Engineer: The target is a bacterial plasmid stabilisation system protein: MYQIRILDEATNELSRLDKTVAKQIAKRITWLAENFDNIRPEPLSANLAGFYKLRVGDYRVVYEVFDTERCLIIHKIGHRREVYR

The starting binder is a nanobody: QVQLQESGGGLVQPGSSLRLSCAASGFDFSKAFMHWVRQAPGKGPEWVSIIGIEDFFINYATSVKGRFSISRDNPSKTLYLQMNSLRPEDSAVYYCARDRRGAMIGNPSLSNLDYRGQGTQVTVSS

Predicted starting complex, target first:
């Protein structure tokens, strides 16, 4: 199982979302960490090369992977139309 | 100064339930990720559960998943662990702990957890 670190920006973004949506996103992040060894992470490109995305409905979680540490760092959480800006 | 005070343990029979409490002070409880950790005599510490801000990022060790339930009450700065269907192997001193920074979900090192109180003893015996 991977460890998860959630940066302050992502924590704040999560707290501002509708509570039902925020719980769905949090469960999906936990699922990601539990299953990371067996999934193909979806990479981002261009100015976000080196990051990955997790899709949760209309929302996205932007994260970074440190395999040696077995850690996922959650950088941003937001609506798919806004989160990459 | 960070303080954590555990309570609610006792001697119970297998299959019983107990609810542990952890009173917190000296930090912003509402912003902290909180953990339960347990230690049986002669064994190393074992991570039990985490709860993030509000009630996000709840997770459990495999050995307790489905039987234990973590919760928090931010106004009273209190963390809870509801333990159901207790087994003799659940016997341990139970500690609550504050996560240092960010969420460490899973089985974190105790060196990444801030302060724990004296603990509360749970003994499950026929």
């Amino acid at each position: 199982m991977y460890q998860i670190r959630i940066l302050d920006e992502a924590t704040n973004e999560l707290s501002r979302l509708d509570k039902t949506v925020a719980k769905q996103i949090a469960k999906r992040i936990t699922w990601l960490a539990e299953n990371f060894d067996n999934i193909r992470p979806e990479p981002l490109s261009a100015n976000l090369a080196g990051f990955y995305k997790l899709r949760v409905g209309d929302y996205r979680v932007v994260y970074e992977v440190f395999d040696t540490e077995r850690c996922l760092i959650i950088h941003k959480i937001g609506h798919r139309r806004e989160v990459y800006r | 100064q960070v303080q954590l005070q555990e309570s609610g343990g006792g001697l119970v029979q297998p299959g019983s339930s107990l609810r542990l409490s952890c009173a917190a002070s000296g930090f912003d409880f509402s912003k902290a990720f909180m953990h339960w950790v347990r230690q049986a005599p002669g064994k190393g510490p074992e991570w039990v559960s985490i709860i993030g801000i509000e009630d996000f990022f709840i997770n459990y060790a495999t050995s307790v998943k489905g039987r234990f339930s973590i919760s928090r009450d931010n106004p009273s700065k209190t963390l809870y662990l509801q333990m159901n269907s207790l087994r003799p192997e659940d016997s341990a001193v139970y500690y609550c702990a504050r996560d240092r920074r960010g969420a460490m979900i899973g089985n974190p090192s105790l060196s990444n957890l801030d302060y724990r109180g004296q603990g509360t003893q749970v003994t499950v015996s026929s």

Where do they meet?

Analyst: The site combines target strand residues, including Gln3 to Ile6, with a helical surface that includes Leu14, Ala22, Ala26 and Ile29. Numbering is sequential along each chain, without an antibody scheme. The binder's CDR3 lies against the strand, while Phe56 and Phe57 of CDR2 cover the helical patch. Binder Glu54, Asp55 and Lys65 form salt bridges with target Lys19, Lys23 and Glu34, respectively. All structures and effects here come from computational prediction, not measurement.

Engineer: With the starting design as the template, what does Asn107Arg in CDR3 do?

Analyst: Predicted binding is unchanged. Asparagine has no steady target contact, and the longer arginine only grazes target Gln3. The template stays as it is.

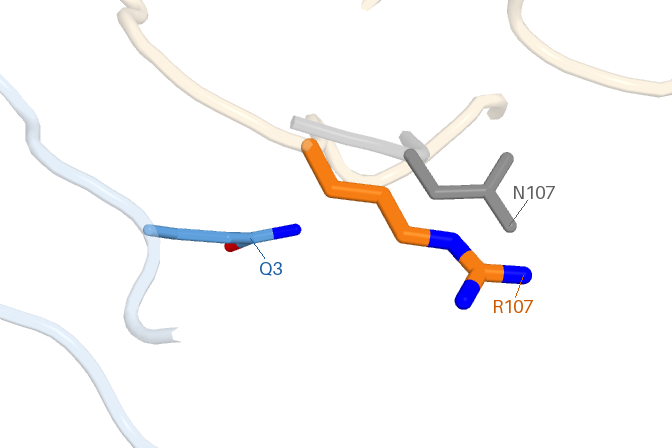
Asn107Arg beside target Gln3, with the old side chain gray, the new one orange and target residues blue. Only one of the repeated predictions is pictured each time, with dashes for its possible hydrogen bonds; a bond that most other predictions lack is treated as absent in the text.

Engineer: What about Phe57Arg in CDR2?

Analyst: This variant is predicted to bind worse. The phenylalanine ring rests on target Ile6, Leu14, Ala26 and Ile29, whereas the arginine variant cannot be placed reliably. A charged group probably suits this nonpolar patch poorly.

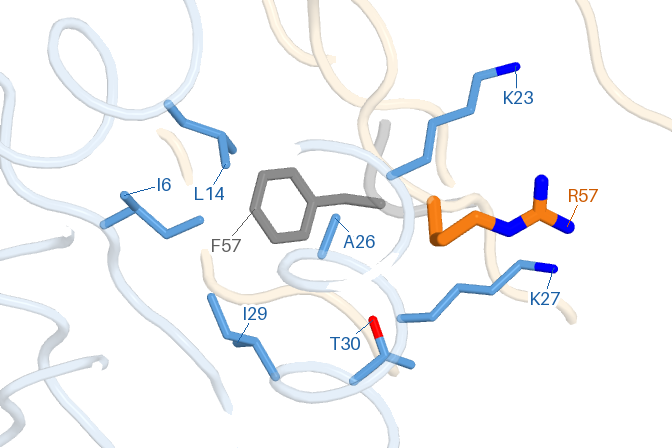
Phe57Arg overlaid on the template's pose, with target residues including Ile6, Leu14, Ala26 and Ile29.

Engineer: And Ile105Leu in CDR3?

Analyst: It leaves predicted binding about the same. Isoleucine touches target Met1 and Ile4. Leucine keeps only Ile4, but adds a hydrogen bond between their backbones. Elsewhere, binder Ile53 gains contact with target Ser15, and binder Asn59 loses its hydrogen bond to target Glu34. These changes may cancel, and the mutation is not kept.

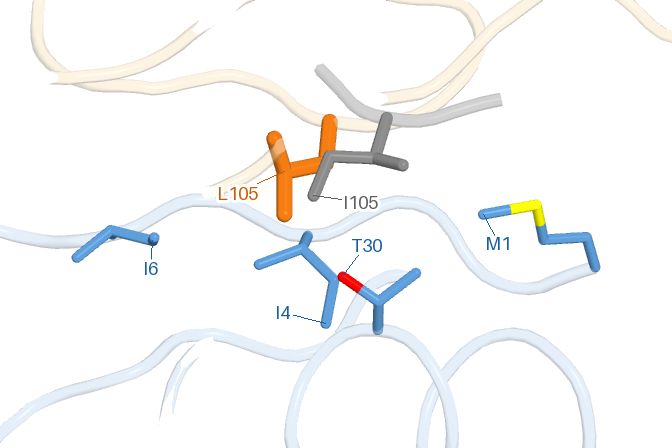
Ile105Leu with target Met1, Ile4, Ile6 and Thr30.

Engineer: How does Arg101Lys, in the same loop, fare?

Analyst: Predicted binding is unchanged. Arginine only brushes target Arg5, while lysine makes a backbone hydrogen bond to it. The swap preserves a positive charge near a positive target residue, and the new bond brings no evident benefit. Arg101 stays.

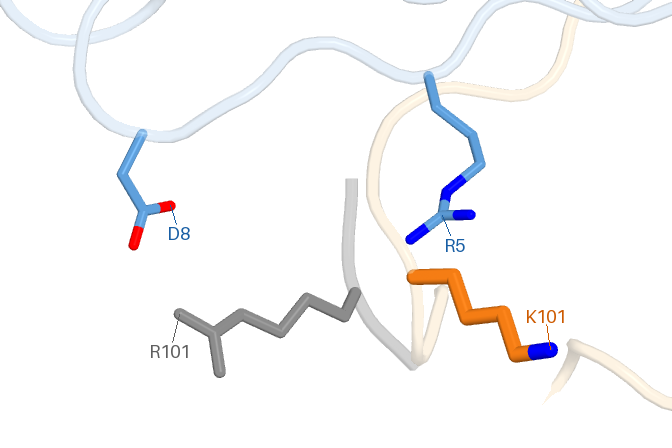
Arg101Lys with target Arg5 and Asp8.

Engineer: What happens with Met104Phe in CDR3?

Analyst: The variant is predicted to bind about as well as the template. Methionine lies against target Gln3 and Arg5, and the ring against Gln3 alone. Binder Ile105 picks up target Thr30, while the hydrogen bond from binder Asn59 to target Glu34 disappears. It looks like an even trade, and Met104 remains.

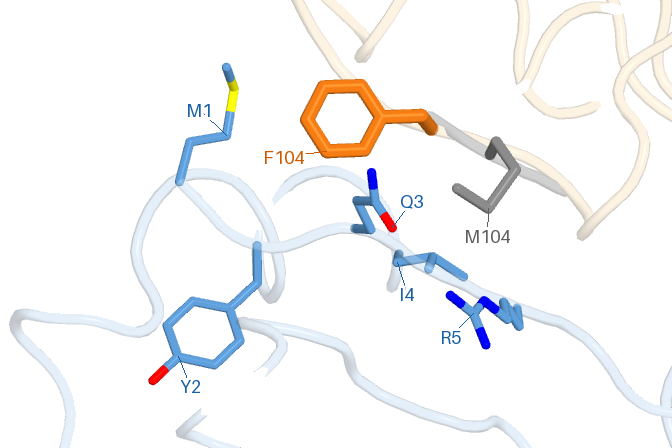
Met104Phe alongside target Met1 through Arg5.

Engineer: And Ile105Phe?

Analyst: Predicted binding is improved. Phenylalanine retains the contacts with target Met1 and Ile4, reaches Thr30 on the helix, and forms a backbone-to-backbone hydrogen bond with Ile4. Leucine makes that bond too without a benefit, so the ring's broader packing is the likelier explanation. This variant becomes the template.

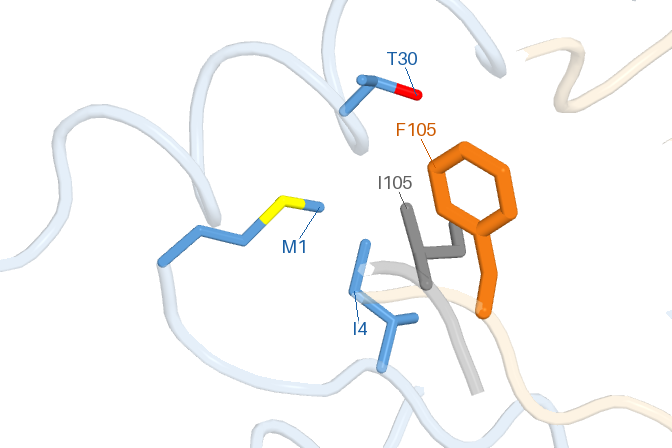
Ile105Phe with target Met1, Ile4 and Thr30.

Engineer: What does Met104Thr do next door?

Analyst: It reduces predicted binding. In this template methionine rests against target Arg5, whereas threonine meets Gln3 instead. A short, polar, branched side chain may cover the strand less well than a long, flexible one. Methionine is retained.

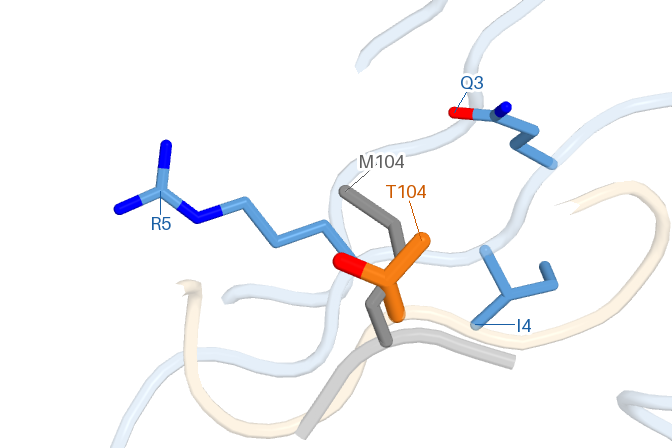
Met104Thr with target Gln3, Ile4 and Arg5.

Engineer: How does Asn107Arg fare on this template?

Analyst: Here it is predicted to bind better, and it is carried forward with Ile105Phe. Both asparagine and arginine make a backbone hydrogen bond to target Gln3, so the contacts do not explain the gain. Since the same mutation is neutral in the starting design, its effect appears to depend on the binder's Phe105.

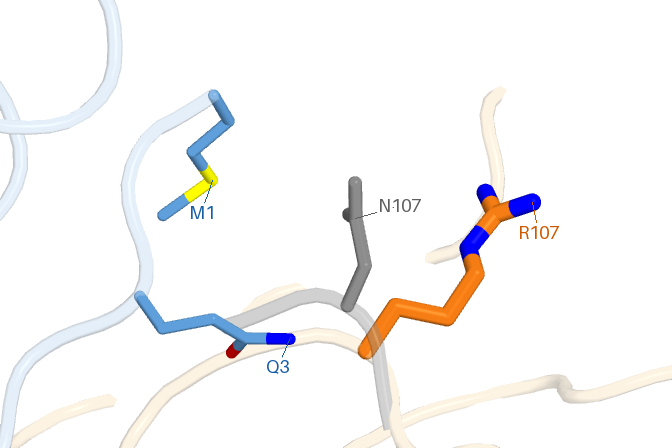
Asn107Arg with target Met1 and Gln3.

Engineer: What about Ile53Leu in CDR2?

Analyst: Predicted binding is greatly improved. Both isomers contact target Thr11, but with leucine, binder Phe56 also lies against target Lys19. Moving the side chain's branch one carbon outward may let the loop settle more favorably, bringing the ring against the lysine. Leu53 joins Phe105 and Arg107 in the template.

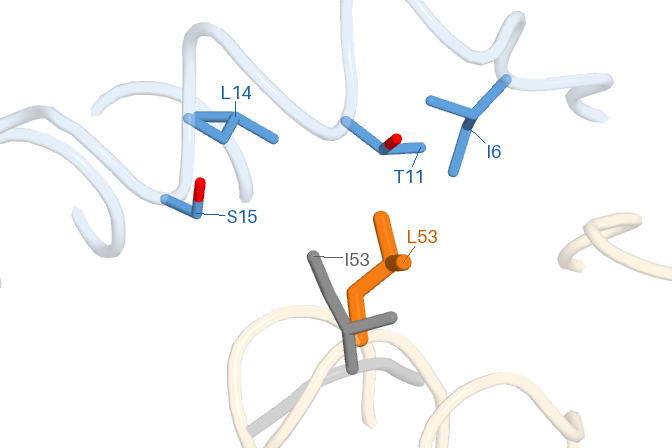
Ile53Leu with target Ile6, Thr11, Leu14 and Ser15.

Engineer: And Phe57Thr?

Analyst: That variant is predicted to bind far worse. Phenylalanine still spans target Ile6, Leu14, Ala26 and Ile29 in the template, and with threonine no dependable arrangement of the complex emerges. Threonine is probably too small and polar to fill the ring's place.

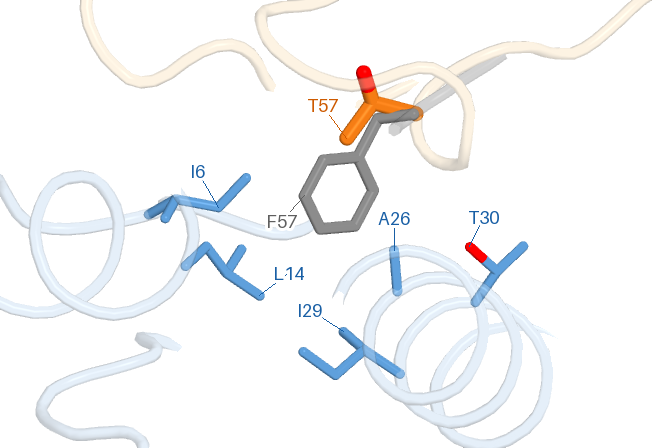
Phe57Thr overlaid on the template's pose, with target Ile6, Leu14, Ala26, Ile29 and Thr30.

Engineer: What does Phe57Asn do?

Analyst: Predicted binding is sharply reduced, and the binder's placement is again uncertain. An amide seeks hydrogen-bond partners that the hydrocarbon side chains around the ring cannot supply. Together, arginine, threonine and asparagine suggest that this position needs nonpolar bulk. Phe57 stays.

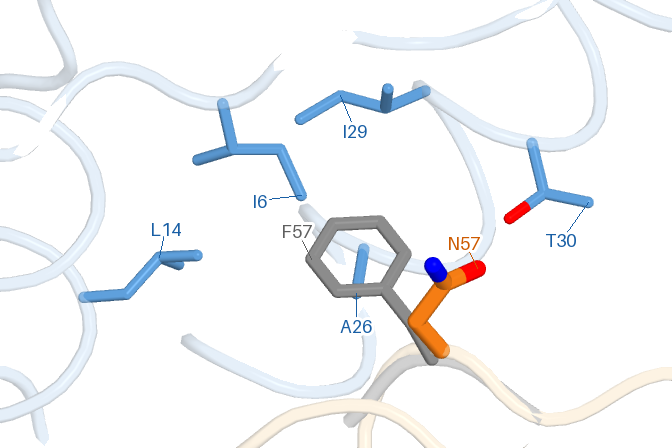
Phe57Asn overlaid on the template's pose, with target Ile6, Leu14, Ala26, Ile29 and Thr30.

Engineer: How about Ala32Ser in CDR1?

Analyst: Predicted binding is reduced. Neither residue touches the target steadily, yet binder Phe56 loses its contact with target Lys19. The added hydroxyl may act indirectly, by altering how the binder's loops sit together. The template keeps alanine.

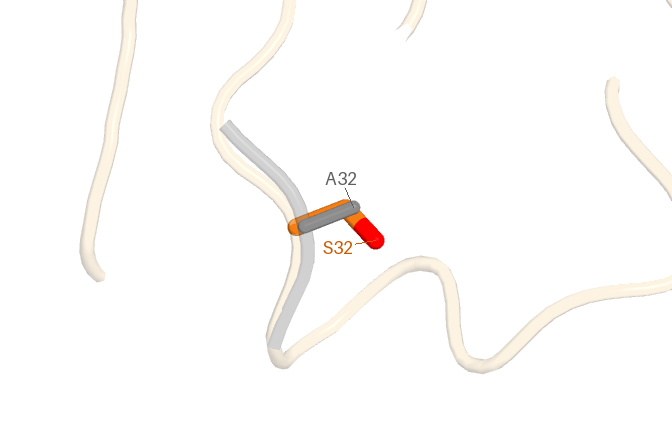
Ala32Ser, with no target residue near enough to be drawn.

Engineer: And Asn59Gln in CDR2?

Analyst: It is predicted to bind much worse. Asparagine only skims target Met1 and Glu34 in this template. Glutamine, longer by a methylene, settles against Met1, while binder Phe56 parts from target Lys19. The extra length may shift CDR2 at the expense of a better fit elsewhere, and the mutation is dropped.

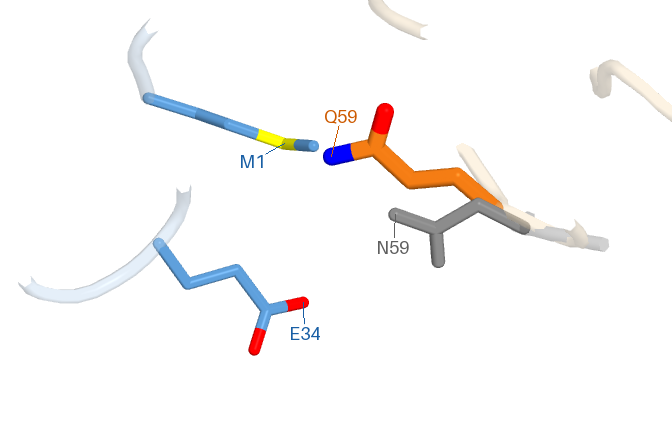
Asn59Gln with target Met1 and Glu34.

Engineer: What is the effect of Phe33Tyr in CDR1?

Analyst: A large reduction in predicted binding, so Phe33 stays. Phenylalanine lightly touches target Ile6, while tyrosine presses against both Ile6 and Thr11. In CDR2, Phe56 trades target Lys19 for Ala26, and binder Glu54 comes against Lys19.

In CDR3, Ala103 loses its backbone hydrogen bond with target Ile6, Met104 loses target Cys71, and Arg101 comes close to the similarly charged target Arg5. Making room for the hydroxyl seems to disturb both loops, outweighing the closer local contact.

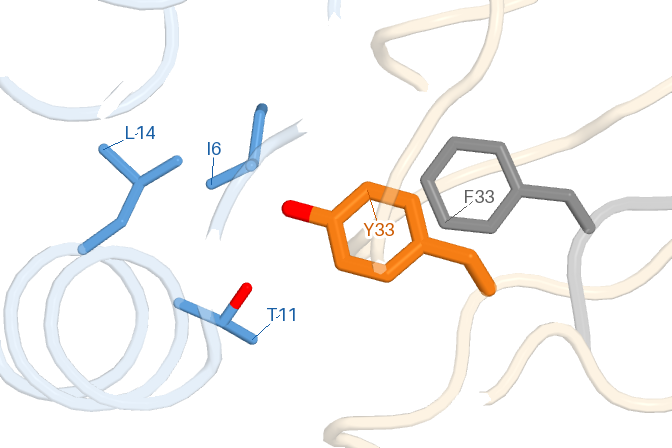
Phe33Tyr with target Ile6, Thr11 and Leu14.

Engineer: What about Gly106Pro in CDR3?

Analyst: Predicted binding is greatly reduced. Glycine just reaches target Gln3, whereas proline lies against Met1 and Gln3. Its binder neighbors give up contacts, Met104 with target Cys71 and Phe105 with target Met1, and binder Phe56 shifts from target Lys19 to Ala26. Proline restricts the backbone and may prevent a loop shape that glycine allows. Glycine is retained.

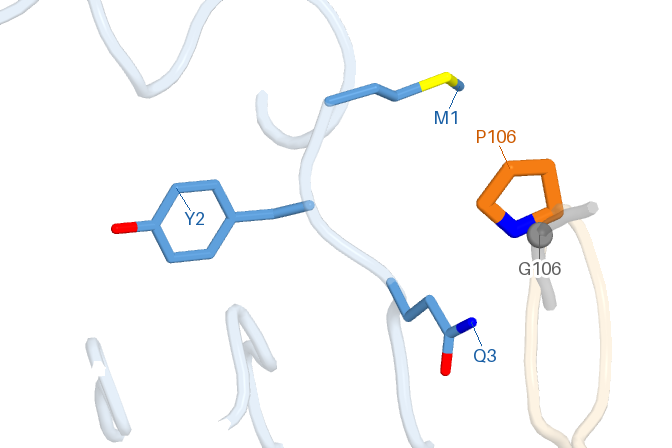
Gly106Pro with target Met1, Tyr2 and Gln3.

Engineer: And Met104Leu?

Analyst: This variant is predicted to bind far worse. Methionine now reaches target Gln3, Arg5 and Cys71, while leucine yields no trustworthy model of the complex. Hydrophobicity alone seems insufficient, and an unbranched chain may fit this template best. Phenylalanine's neutral result comes from the starting design, so the position may be more tolerant there.

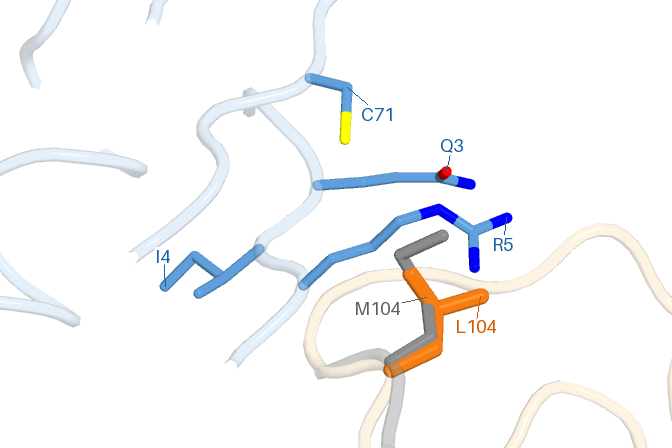
Met104Leu with target Gln3, Ile4, Arg5 and Cys71.

Engineer: Which design is best overall?

Analyst: Ile53Leu + Ile105Phe + Asn107Arg, which is predicted to bind far better than the start and has a confidently modelled interface. Its sequence is: QVQLQESGGGLVQPGSSLRLSCAASGFDFSKAFMHWVRQAPGKGPEWVSIIGLEDFFINYATSVKGRFSISRDNPSKTLYLQMNSLRPEDSAVYYCARDRRGAMFGRPSLSNLDYRGQGTQVTVSS

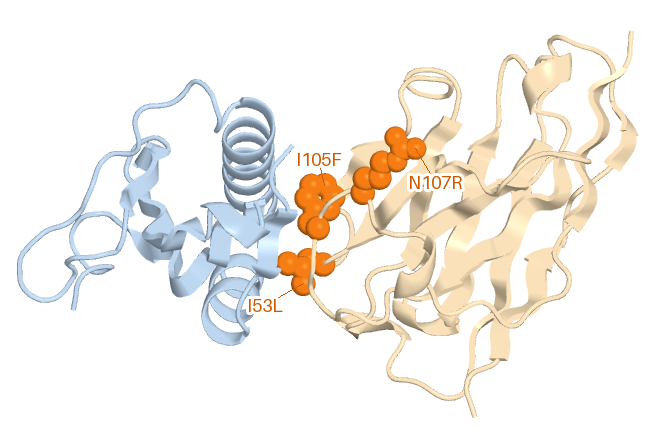
The whole final complex, with the target pale blue, the binder pale orange and the side chains of Ile53Leu + Ile105Phe + Asn107Arg as orange spheres.

Engineer: What does this target want from a binder?

Analyst: On the helical surface, the predictions favor nonpolar packing from CDR2: Phe57 on the patch around target Leu14 and Ile29, Phe56 against target Leu14, Lys19, Ala22 and Lys23, and leucine at 53 against target Thr11. Binder Asp55 adds a salt bridge to target Lys23.

Along the strand, they favor a CDR3 held by backbone hydrogen bonds, from Arg101, Ala103, Phe105 and Arg107 to target Arg5, Ile6, Ile4 and Gln3, respectively. The preferred side chains are a flexible methionine at 104, an aromatic ring at 105 and, with that ring present, arginine at 107.

They disfavor polar or charged replacements for binder Phe57, threonine or leucine at 104, and proline at 106. Even small additions at binder Ala32, Phe33 and Asn59 reduce predicted binding, so a residue that makes little contact is not necessarily free to change.